# Nanobody design against an Armatimonas phospholipid phosphatase

The target is a membrane-associated phospholipid phosphatase from Armatimonas, possibly a single domain of it.

Target sequence: MRIFLAAGIAALTLALAPRVQAQTGLPDRPTARFFSGSGNVAFLAGGLLASDRREGVRALVTSTVVVTGLKYSTRERRPDGSTHDSFPSGHASAAFTIAGMAAARAHSGTEAALWYLGAGLIADSRVTLKRHYPHDVVVGGLLGLLVARSPALRLRF

Starting nanobody, numbered sequentially: QVKLEESGGGLVQAGGSLRLSCAASERTDGLSLFAWFRQAPGAEREFVAVISWNVGITYYADSVKGRFTISRDNAKVTVYLQMNNLKREDTAVYFCAVLRPSGGEDDDDPSVYWGQGTQVTVSS

Modelled complex:
Amino acid sequence: MRIFLAAGIAALTLALAPRVQAQTGLPDRPTARFFSGSGNVAFLAGGLLASDRREGVRALVTSTVVVTGLKYSTRERRPDGSTHDSFPSGHASAAFTIAGMAAARAHSGTEAALWYLGAGLIADSRVTLKRHYPHDVVVGGLLGLLVARSPALRLRF
Amino acid sequence: QVKLEESGGGLVQAGGSLRLSCAASERTDGLSLFAWFRQAPGAEREFVAVISWNVGITYYADSVKGRFTISRDNAKVTVYLQMNNLKREDTAVYFCAVLRPSGGEDDDDPSVYWGQGTQVTVSS
């Protein structure tokens, strides 16, 4: 478990490094691509390792199913004009789901805050890249938090 | 689009073993969860096992713990289910699935893909 704290901190440190260079210009395409790509993978993997194995998997599956259904039901066009699956953000939902699951086992309030900060950076990256509207990531994040805080809402298997 | 091809099913006597394979048509970026489900005649599809592709975390249904092992071969993009000490109640069509909670760098949506299924029959 404590190895996962180090992995979580390392992932957040790497995610923040480009941001320190551009401290007045938060939206930065290379930084946003990192948080949306390899940074997202490291964050989700690290958070899954830091969470309860059974419940972490159940939460991610639940988030995935709900987001997929909402995308098919709403058919919102993305800000970049590409496709009609904007609402809600899958990145934001998955990130906040795993952040909530990892934070539930955090050893300190600081560790829990760093999990949520990482998820916020991932969600923000989607808006910077014009893949989602702000409301897509807000609702996606709230859905993820709800799944992470409400075991009764998770798919049982 | 990811296509999944299951193989390795068949007829086996109780107490025997089988190894199922699920080959994916391409590597996925992003976090991927590969799972086995099964569906017995007249029953709902039920979860068997899951492995996180990226980190190797596994989780099993209570009914198969200690008897089944899920594993992966990164080079072959293949997931396996080793089934030992098979019982009559393990008779079902076994399905492979892959679930991606968020997709990759270029904002692929979350997705679920299913294989066609492979029959496992355990005789007395």

All structures here are predicted, and every change in binding is calculated from them rather than measured.

## 1. Leu33Gln and Ser102Asn

In the binder's CDR1, Leu33 grazes target Val57 and Val61. In CDR3, Ser102 hydrogen-bonds to target Asn40 and rests against His91. The calculation strongly disfavors this mutant, and the starting design remains the incumbent. No reliable pose emerges. A polar glutamine may suit the valines poorly, but the two swaps cannot be separated.

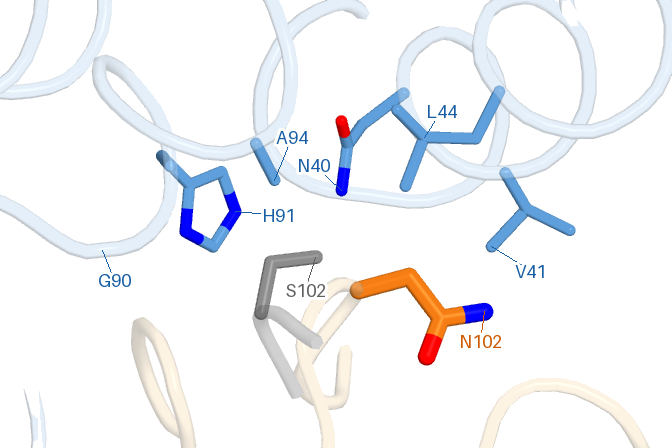
Ser102Asn near target Asn40 and His91, with the old side chain gray, the new one orange and target residues blue. Throughout, dashed lines are the polar contacts of just the one model drawn; a bond that most other predictions lack is treated as absent in the text.

## 2. Leu33Tyr

Leu33, lightly touching target Val57 and Val61, is now swapped alone. The mutant scores far below the incumbent and cannot be placed with confidence. Since both glutamine and tyrosine appear in poor mutants, this position probably prefers a nonpolar side chain of moderate size.

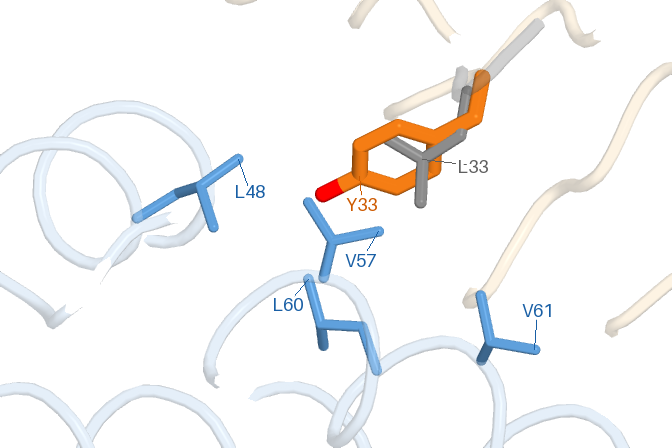
Leu33Tyr with target Leu48, Val57, Leu60 and Val61.

## 3. Thr58Phe and Asp108Gly

Thr58 in CDR2 hydrogen-bonds through its backbone to target Arg53, while Asp108 in CDR3 has no steady partner. The pair is predicted to strengthen binding, and this mutant becomes the incumbent.

Phe58 keeps the backbone bond, and Gly108 makes no lasting contact. Binder Val50 and Tyr59 gain packing on target Val57, and binder Glu105 forms a salt bridge with Lys71, although binder Asp109 loses its bridge to Arg78. The benefit may be indirect and cannot be assigned to either swap.

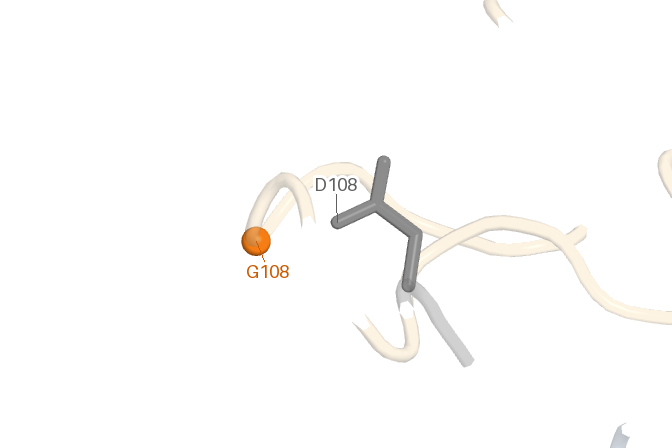
Asp108Gly, with the old binder overlaid on the new pose and no target residue near enough to draw.

## 4. Asp29Lys

Asp29 in CDR1 makes no consistent contact with the target. Reversing its charge is favored by the calculation, so Lys29 is carried forward. The lysine finds no partner either, and the binder loses both Val50's packing on target Val57 and Phe58's bond to Arg53. The contacts do not explain the gain.

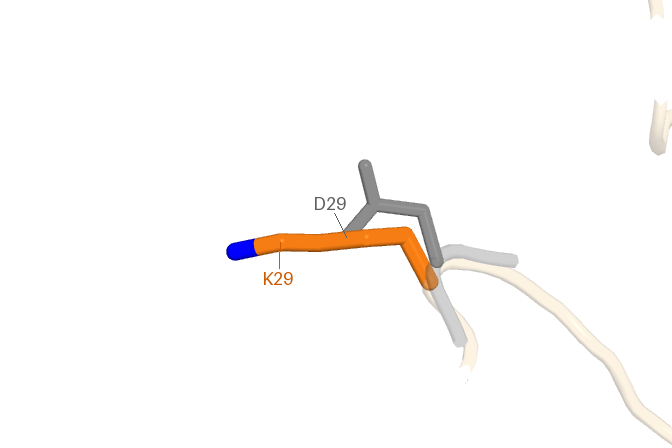
Asp29Lys, with no target residue close enough to show.

## 5. Leu33Gln, Gly104Asp, Asp106Pro and Ser111Asn

Leu33 brushes target Val57 and Val61. In CDR3, Gly104 skims target Arg78 and Asp85, Ser111 skims Thr64 and Thr68, and Asp106 forms salt bridges with Arg126 and Arg131. Predicted binding weakens sharply, with no dependable pose. Proline cannot replace those salt bridges and restricts the backbone, but Gln33 or the other swaps could equally be responsible.

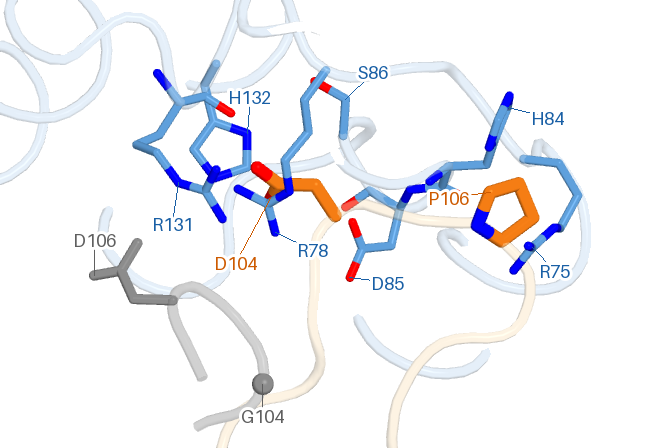
Asp106Pro and Gly104Asp, laid onto the earlier pose near target Arg78, Asp85 and Arg131.

## 6. Gly30Lys, Ser102Lys, Glu105Gln and Asp106Gln

Gly30 in CDR1 just reaches target Val41, and Ser102 contacts Asn40 and His91. Glu105 bridges to target Lys71, Arg78 and Arg126 and hydrogen-bonds to Gly90 and His132, while Asp106 pairs with Arg126 and Arg131. This mutant falls far below the incumbent, and its placement is uncertain. Removing two acids and adding two lysines probably spoils the binder's match to this positively charged patch.

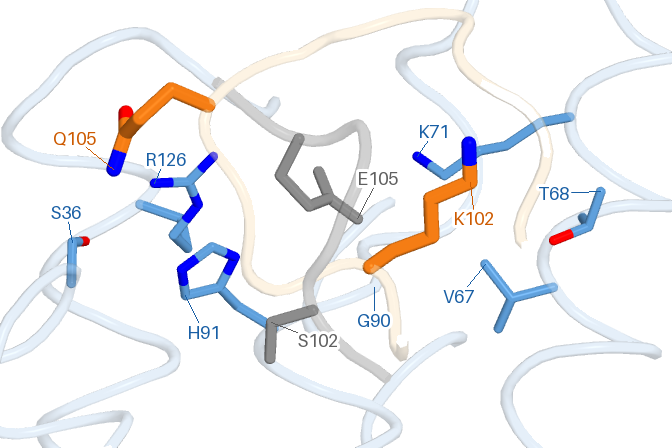
Glu105Gln and Ser102Lys, overlaid on the earlier pose with target Lys71, His91 and Arg126.

## 7. Leu31Asn, Leu99Trp, Glu105His and Asp106Trp

Leu31 in CDR1 lies against target Leu44 and Ala45, and Leu99 in CDR3 against Val61 and Thr64. Glu105 and Asp106 hold their salt bridges to the basic patch. The combination is heavily disfavored and yields no trustworthy pose. Loss of the acids is again a plausible cause, though a polar residue at 31 and the bulky tryptophans may contribute.

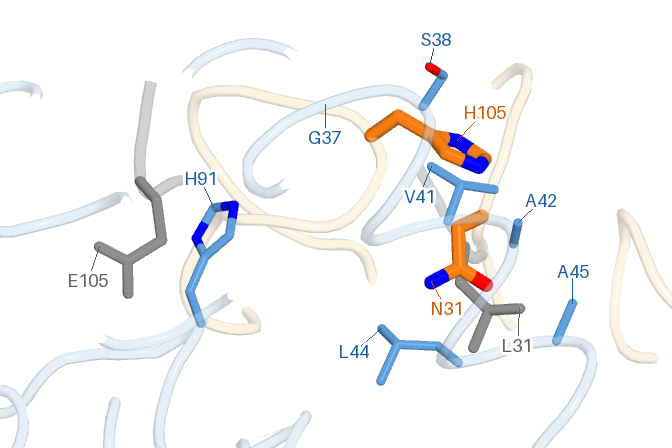
Glu105His and Leu31Asn, set on the earlier pose with target Leu44, Ala45 and His91.

## 8. Ser32Gly and Gly108Asp

Neither Ser32 in CDR1 nor Gly108 in CDR3 touches the target steadily. Swapping both is predicted to weaken binding greatly, so the incumbent stays.

The pose shifts, and Asp108 forms salt bridges with target Lys71, Arg78 and Arg126. Binder Glu105 gives up Lys71 and Arg78 and pairs with Arg33, so the new bridges partly replace existing ones. Gly32 has no steady contact but might loosen CDR1. The contacts alone do not account for so large a drop.

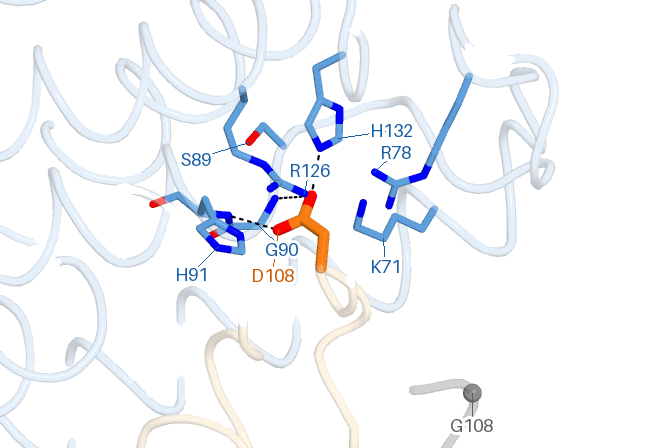
Gly108Asp among target Lys71, Arg78, His91 and Arg126, with the old binder laid onto the new pose.

## 9. Ser52Val, Pro101Leu, Ser102Phe and Gly108Asp

Ser52 in CDR2 and Gly108 lack steady contacts. Pro101 in CDR3 sits on target Leu60, and Ser102 meets Asn40 and His91. The mutant scores above the incumbent and replaces it, carrying all four swaps forward.

In a shifted pose, Val52 grazes target Leu48 and Val57, and Leu101 covers Leu60 and Thr64. Phe102 trades the Asn40 hydrogen bond for packing against Leu44, Gly90, His91 and Ala94. Asp108 bridges to Lys71 and Arg78 and hydrogen-bonds to Gly90 and His132. Added nonpolar contact alongside charge pairing probably helps, though no swap is isolated here.

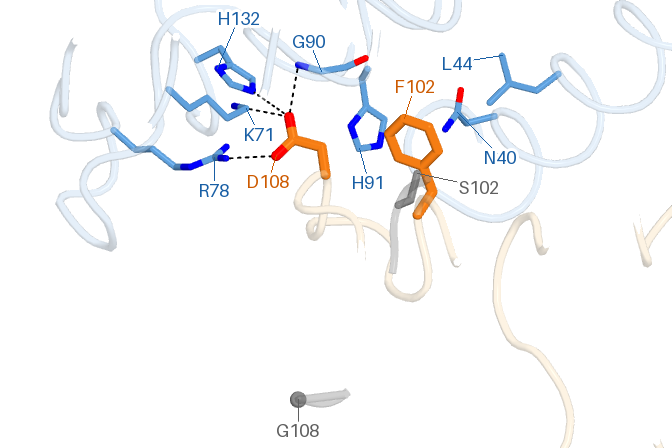
Ser102Phe and Gly108Asp with target Leu44, Lys71, Arg78 and His91, the old binder overlaid on the new pose.

## 10. Gly30Ser, Val52Ile, Asp106Glu and Asp108Thr

Gly30 lightly touches target Val41, and Val52 brushes Leu48 and Val57. Asp106 engages target Arg126 and Arg131, while Asp108 pairs with Lys71 and Arg78. The calculation disfavors this set by a wide margin.

Ser30, Glu106 and Thr108 have no steady contacts, and Ile52 only skims Val57. The pose moves, taking binder Phe102 from target Leu44 to Thr64, Val67 and Lys71. CDR3 seems to lose its anchoring, and keeping a negative charge at 106 is not enough in this combination.

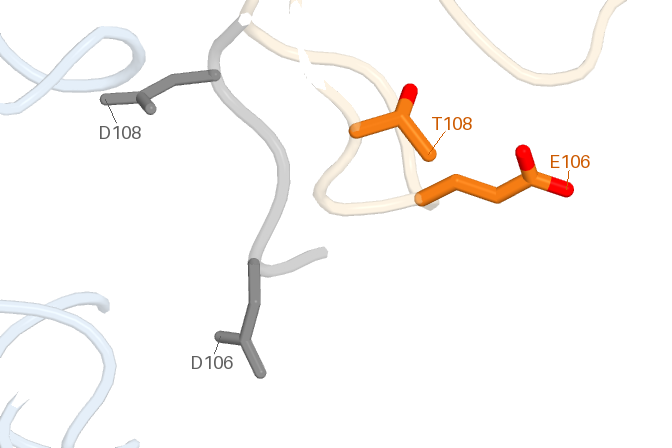
Asp108Thr and Asp106Glu, with the old binder laid onto the new pose and no target residue within drawing range.

## 11. Phe102Gly

Phe102 packs against target Leu44, Gly90, His91 and Ala94. Removing its side chain is predicted to weaken binding, and the incumbent keeps it. Gly102 merely grazes target Asn40. The ring likely helps by covering a largely nonpolar surface that glycine leaves bare.

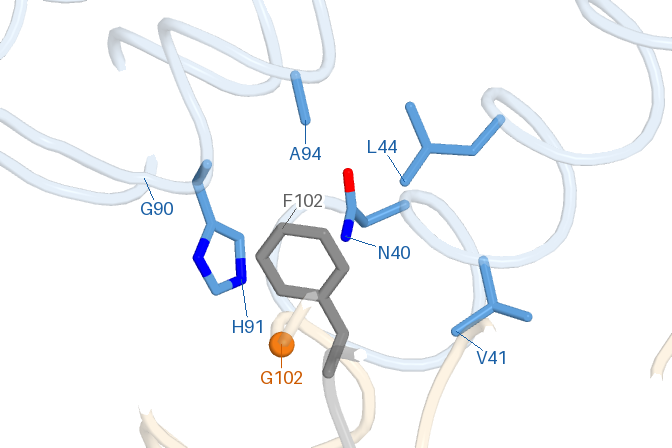
Phe102Gly with target Asn40, Leu44, Gly90, His91 and Ala94.

## 12. Asp108Thr

Asp108 bridges to target Lys71 and Arg78 and hydrogen-bonds to Gly90 and His132. The mutant scores below the incumbent. Thr108 retains only a light touch on target His91, presumably because a neutral side chain cannot replace the carboxylate. The acid's value appears to depend on context: it had no steady partner in the starting design, and mutant 8 fared poorly despite its bridges.

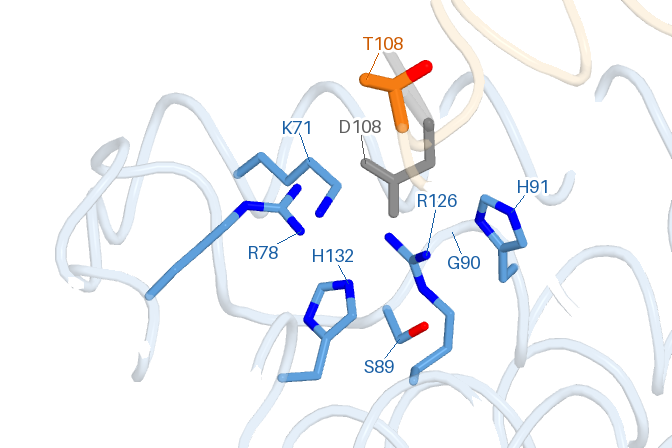
Asp108Thr with target Lys71, Arg78, His91 and His132.

## 13. Tyr59Asn

Tyr59 in CDR2 rests on target Arg54, Val57 and Phe157. The swap leaves predicted binding about the same and is not carried forward. Asn59 still packs against Arg54 and hydrogen-bonds to the backbone of Phe157, while binder Tyr60 loses its backbone bond to Arg54. The new bond may roughly offset the lost contacts.

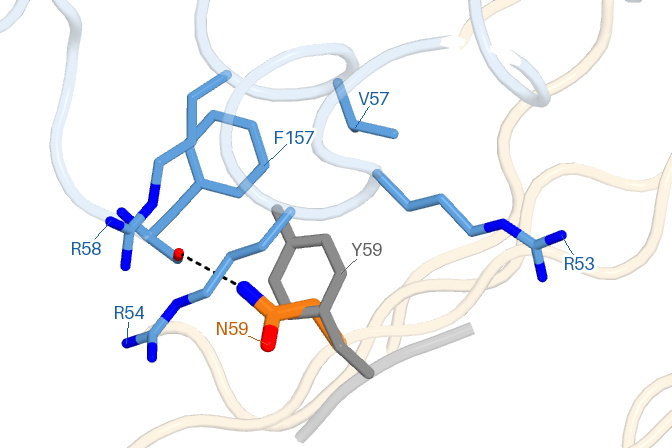
Tyr59Asn with target Arg54, Val57 and Phe157.

## 14. Val52Ser

Val52 makes only glancing contact with target Leu48 and Val57. Restoring serine is strongly disfavored by the calculation, and valine stays.

Ser52 has no steady contact. Over in CDR3, Asp108 loses its bridges to target Lys71 and Arg78, although binder Asp107 gains one to Arg131. Valine may help seat the binder so that this CDR3 reaches its partners. Earlier incumbents tolerated serine, so the need probably depends on the surrounding swaps.

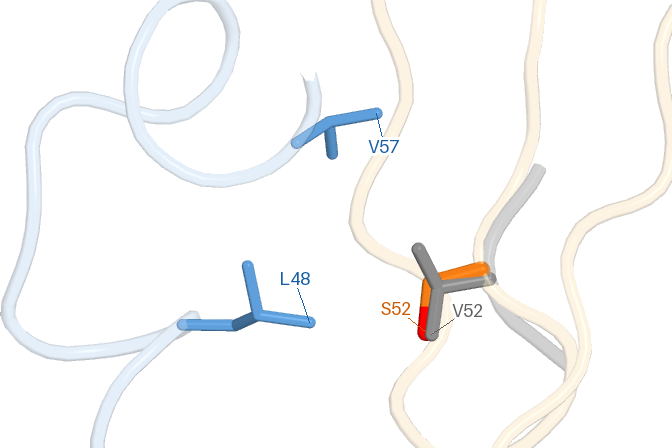
Val52Ser with target Leu48 and Val57.

## 15. Val52Ser, Leu101Pro, Phe102Gly and Asp109Ser

Val52 brushes target Leu48 and Val57, Leu101 lies on Leu60 and Thr64, and Phe102 covers the surface around Leu44 and His91. Asp109 in CDR3 sits near the like charge of target Asp85. The mutant scores far below the incumbent.

Ser52 loses contact, Pro101 keeps only Leu60, and Gly102 makes a backbone hydrogen bond to His91. Ser109 removes the like-charge pairing, but any benefit is probably outweighed by the swaps at 52 and 102, each disfavored alone.

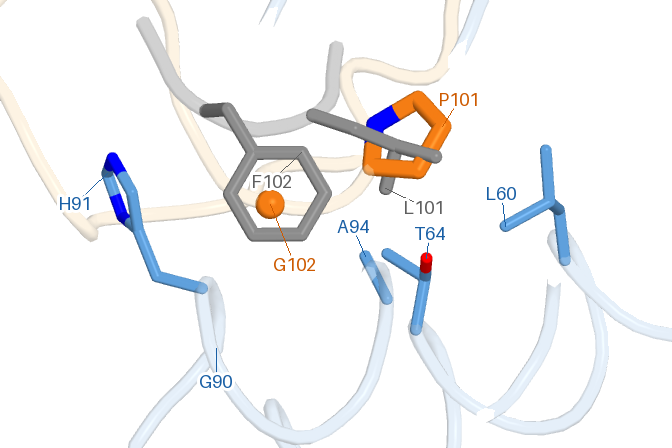
Phe102Gly and Leu101Pro with target Leu60, Thr64 and His91, the old binder laid onto the new pose.

## What the target wants from a binder

The best design is mutant 9, which scores far above the start and has a confidently predicted interface. It carries Asp29Lys, Ser52Val, Thr58Phe, Pro101Leu and Ser102Phe, with Asp108 restored.

Final sequence: QVKLEESGGGLVQAGGSLRLSCAASERTKGLSLFAWFRQAPGAEREFVAVIVWNVGIFYYADSVKGRFTISRDNAKVTVYLQMNNLKREDTAVYFCAVLRLFGGEDDDDPSVYWGQGTQVTVSS

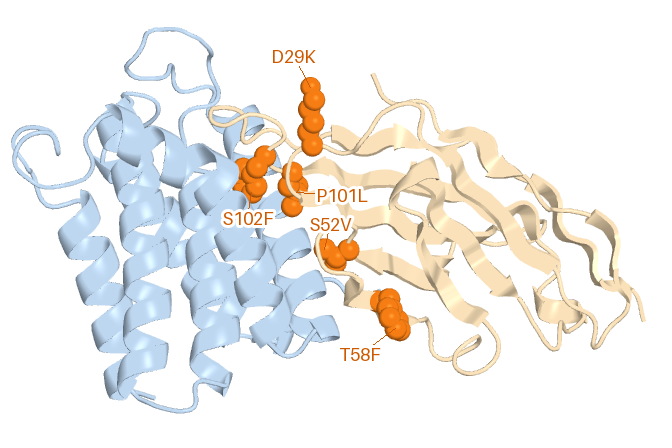
The final complex, with the target pale blue, the binder pale orange and side chains that differ from the start as orange spheres.

The predictions favor nonpolar side chains along the target's helices. Binder Leu31, Val55 and Ile57 cover the stretch from target Leu44 to Arg53, Leu101 meets Leu60 and Thr64, and framework Phe47 meets Phe157. Single swaps support an aromatic ring at binder position 102, and valine at 52 and leucine at 33 despite their light contacts. Position 59 accepts tyrosine or asparagine.

They also favor acids in CDR3 facing the target's basic residues: Glu105 with Arg33, Asp106 with Arg126, and Asp108 with Lys71 and Arg78. Only Asp108 is tested alone. Lys29 is favored for reasons the contacts do not show.

On these calculations, it is best to avoid neutralizing those acids, stripping the ring from 102, or placing serine at 52 or tyrosine at 33. Extra salt bridges do not guarantee stronger predicted binding, especially when they displace existing ones.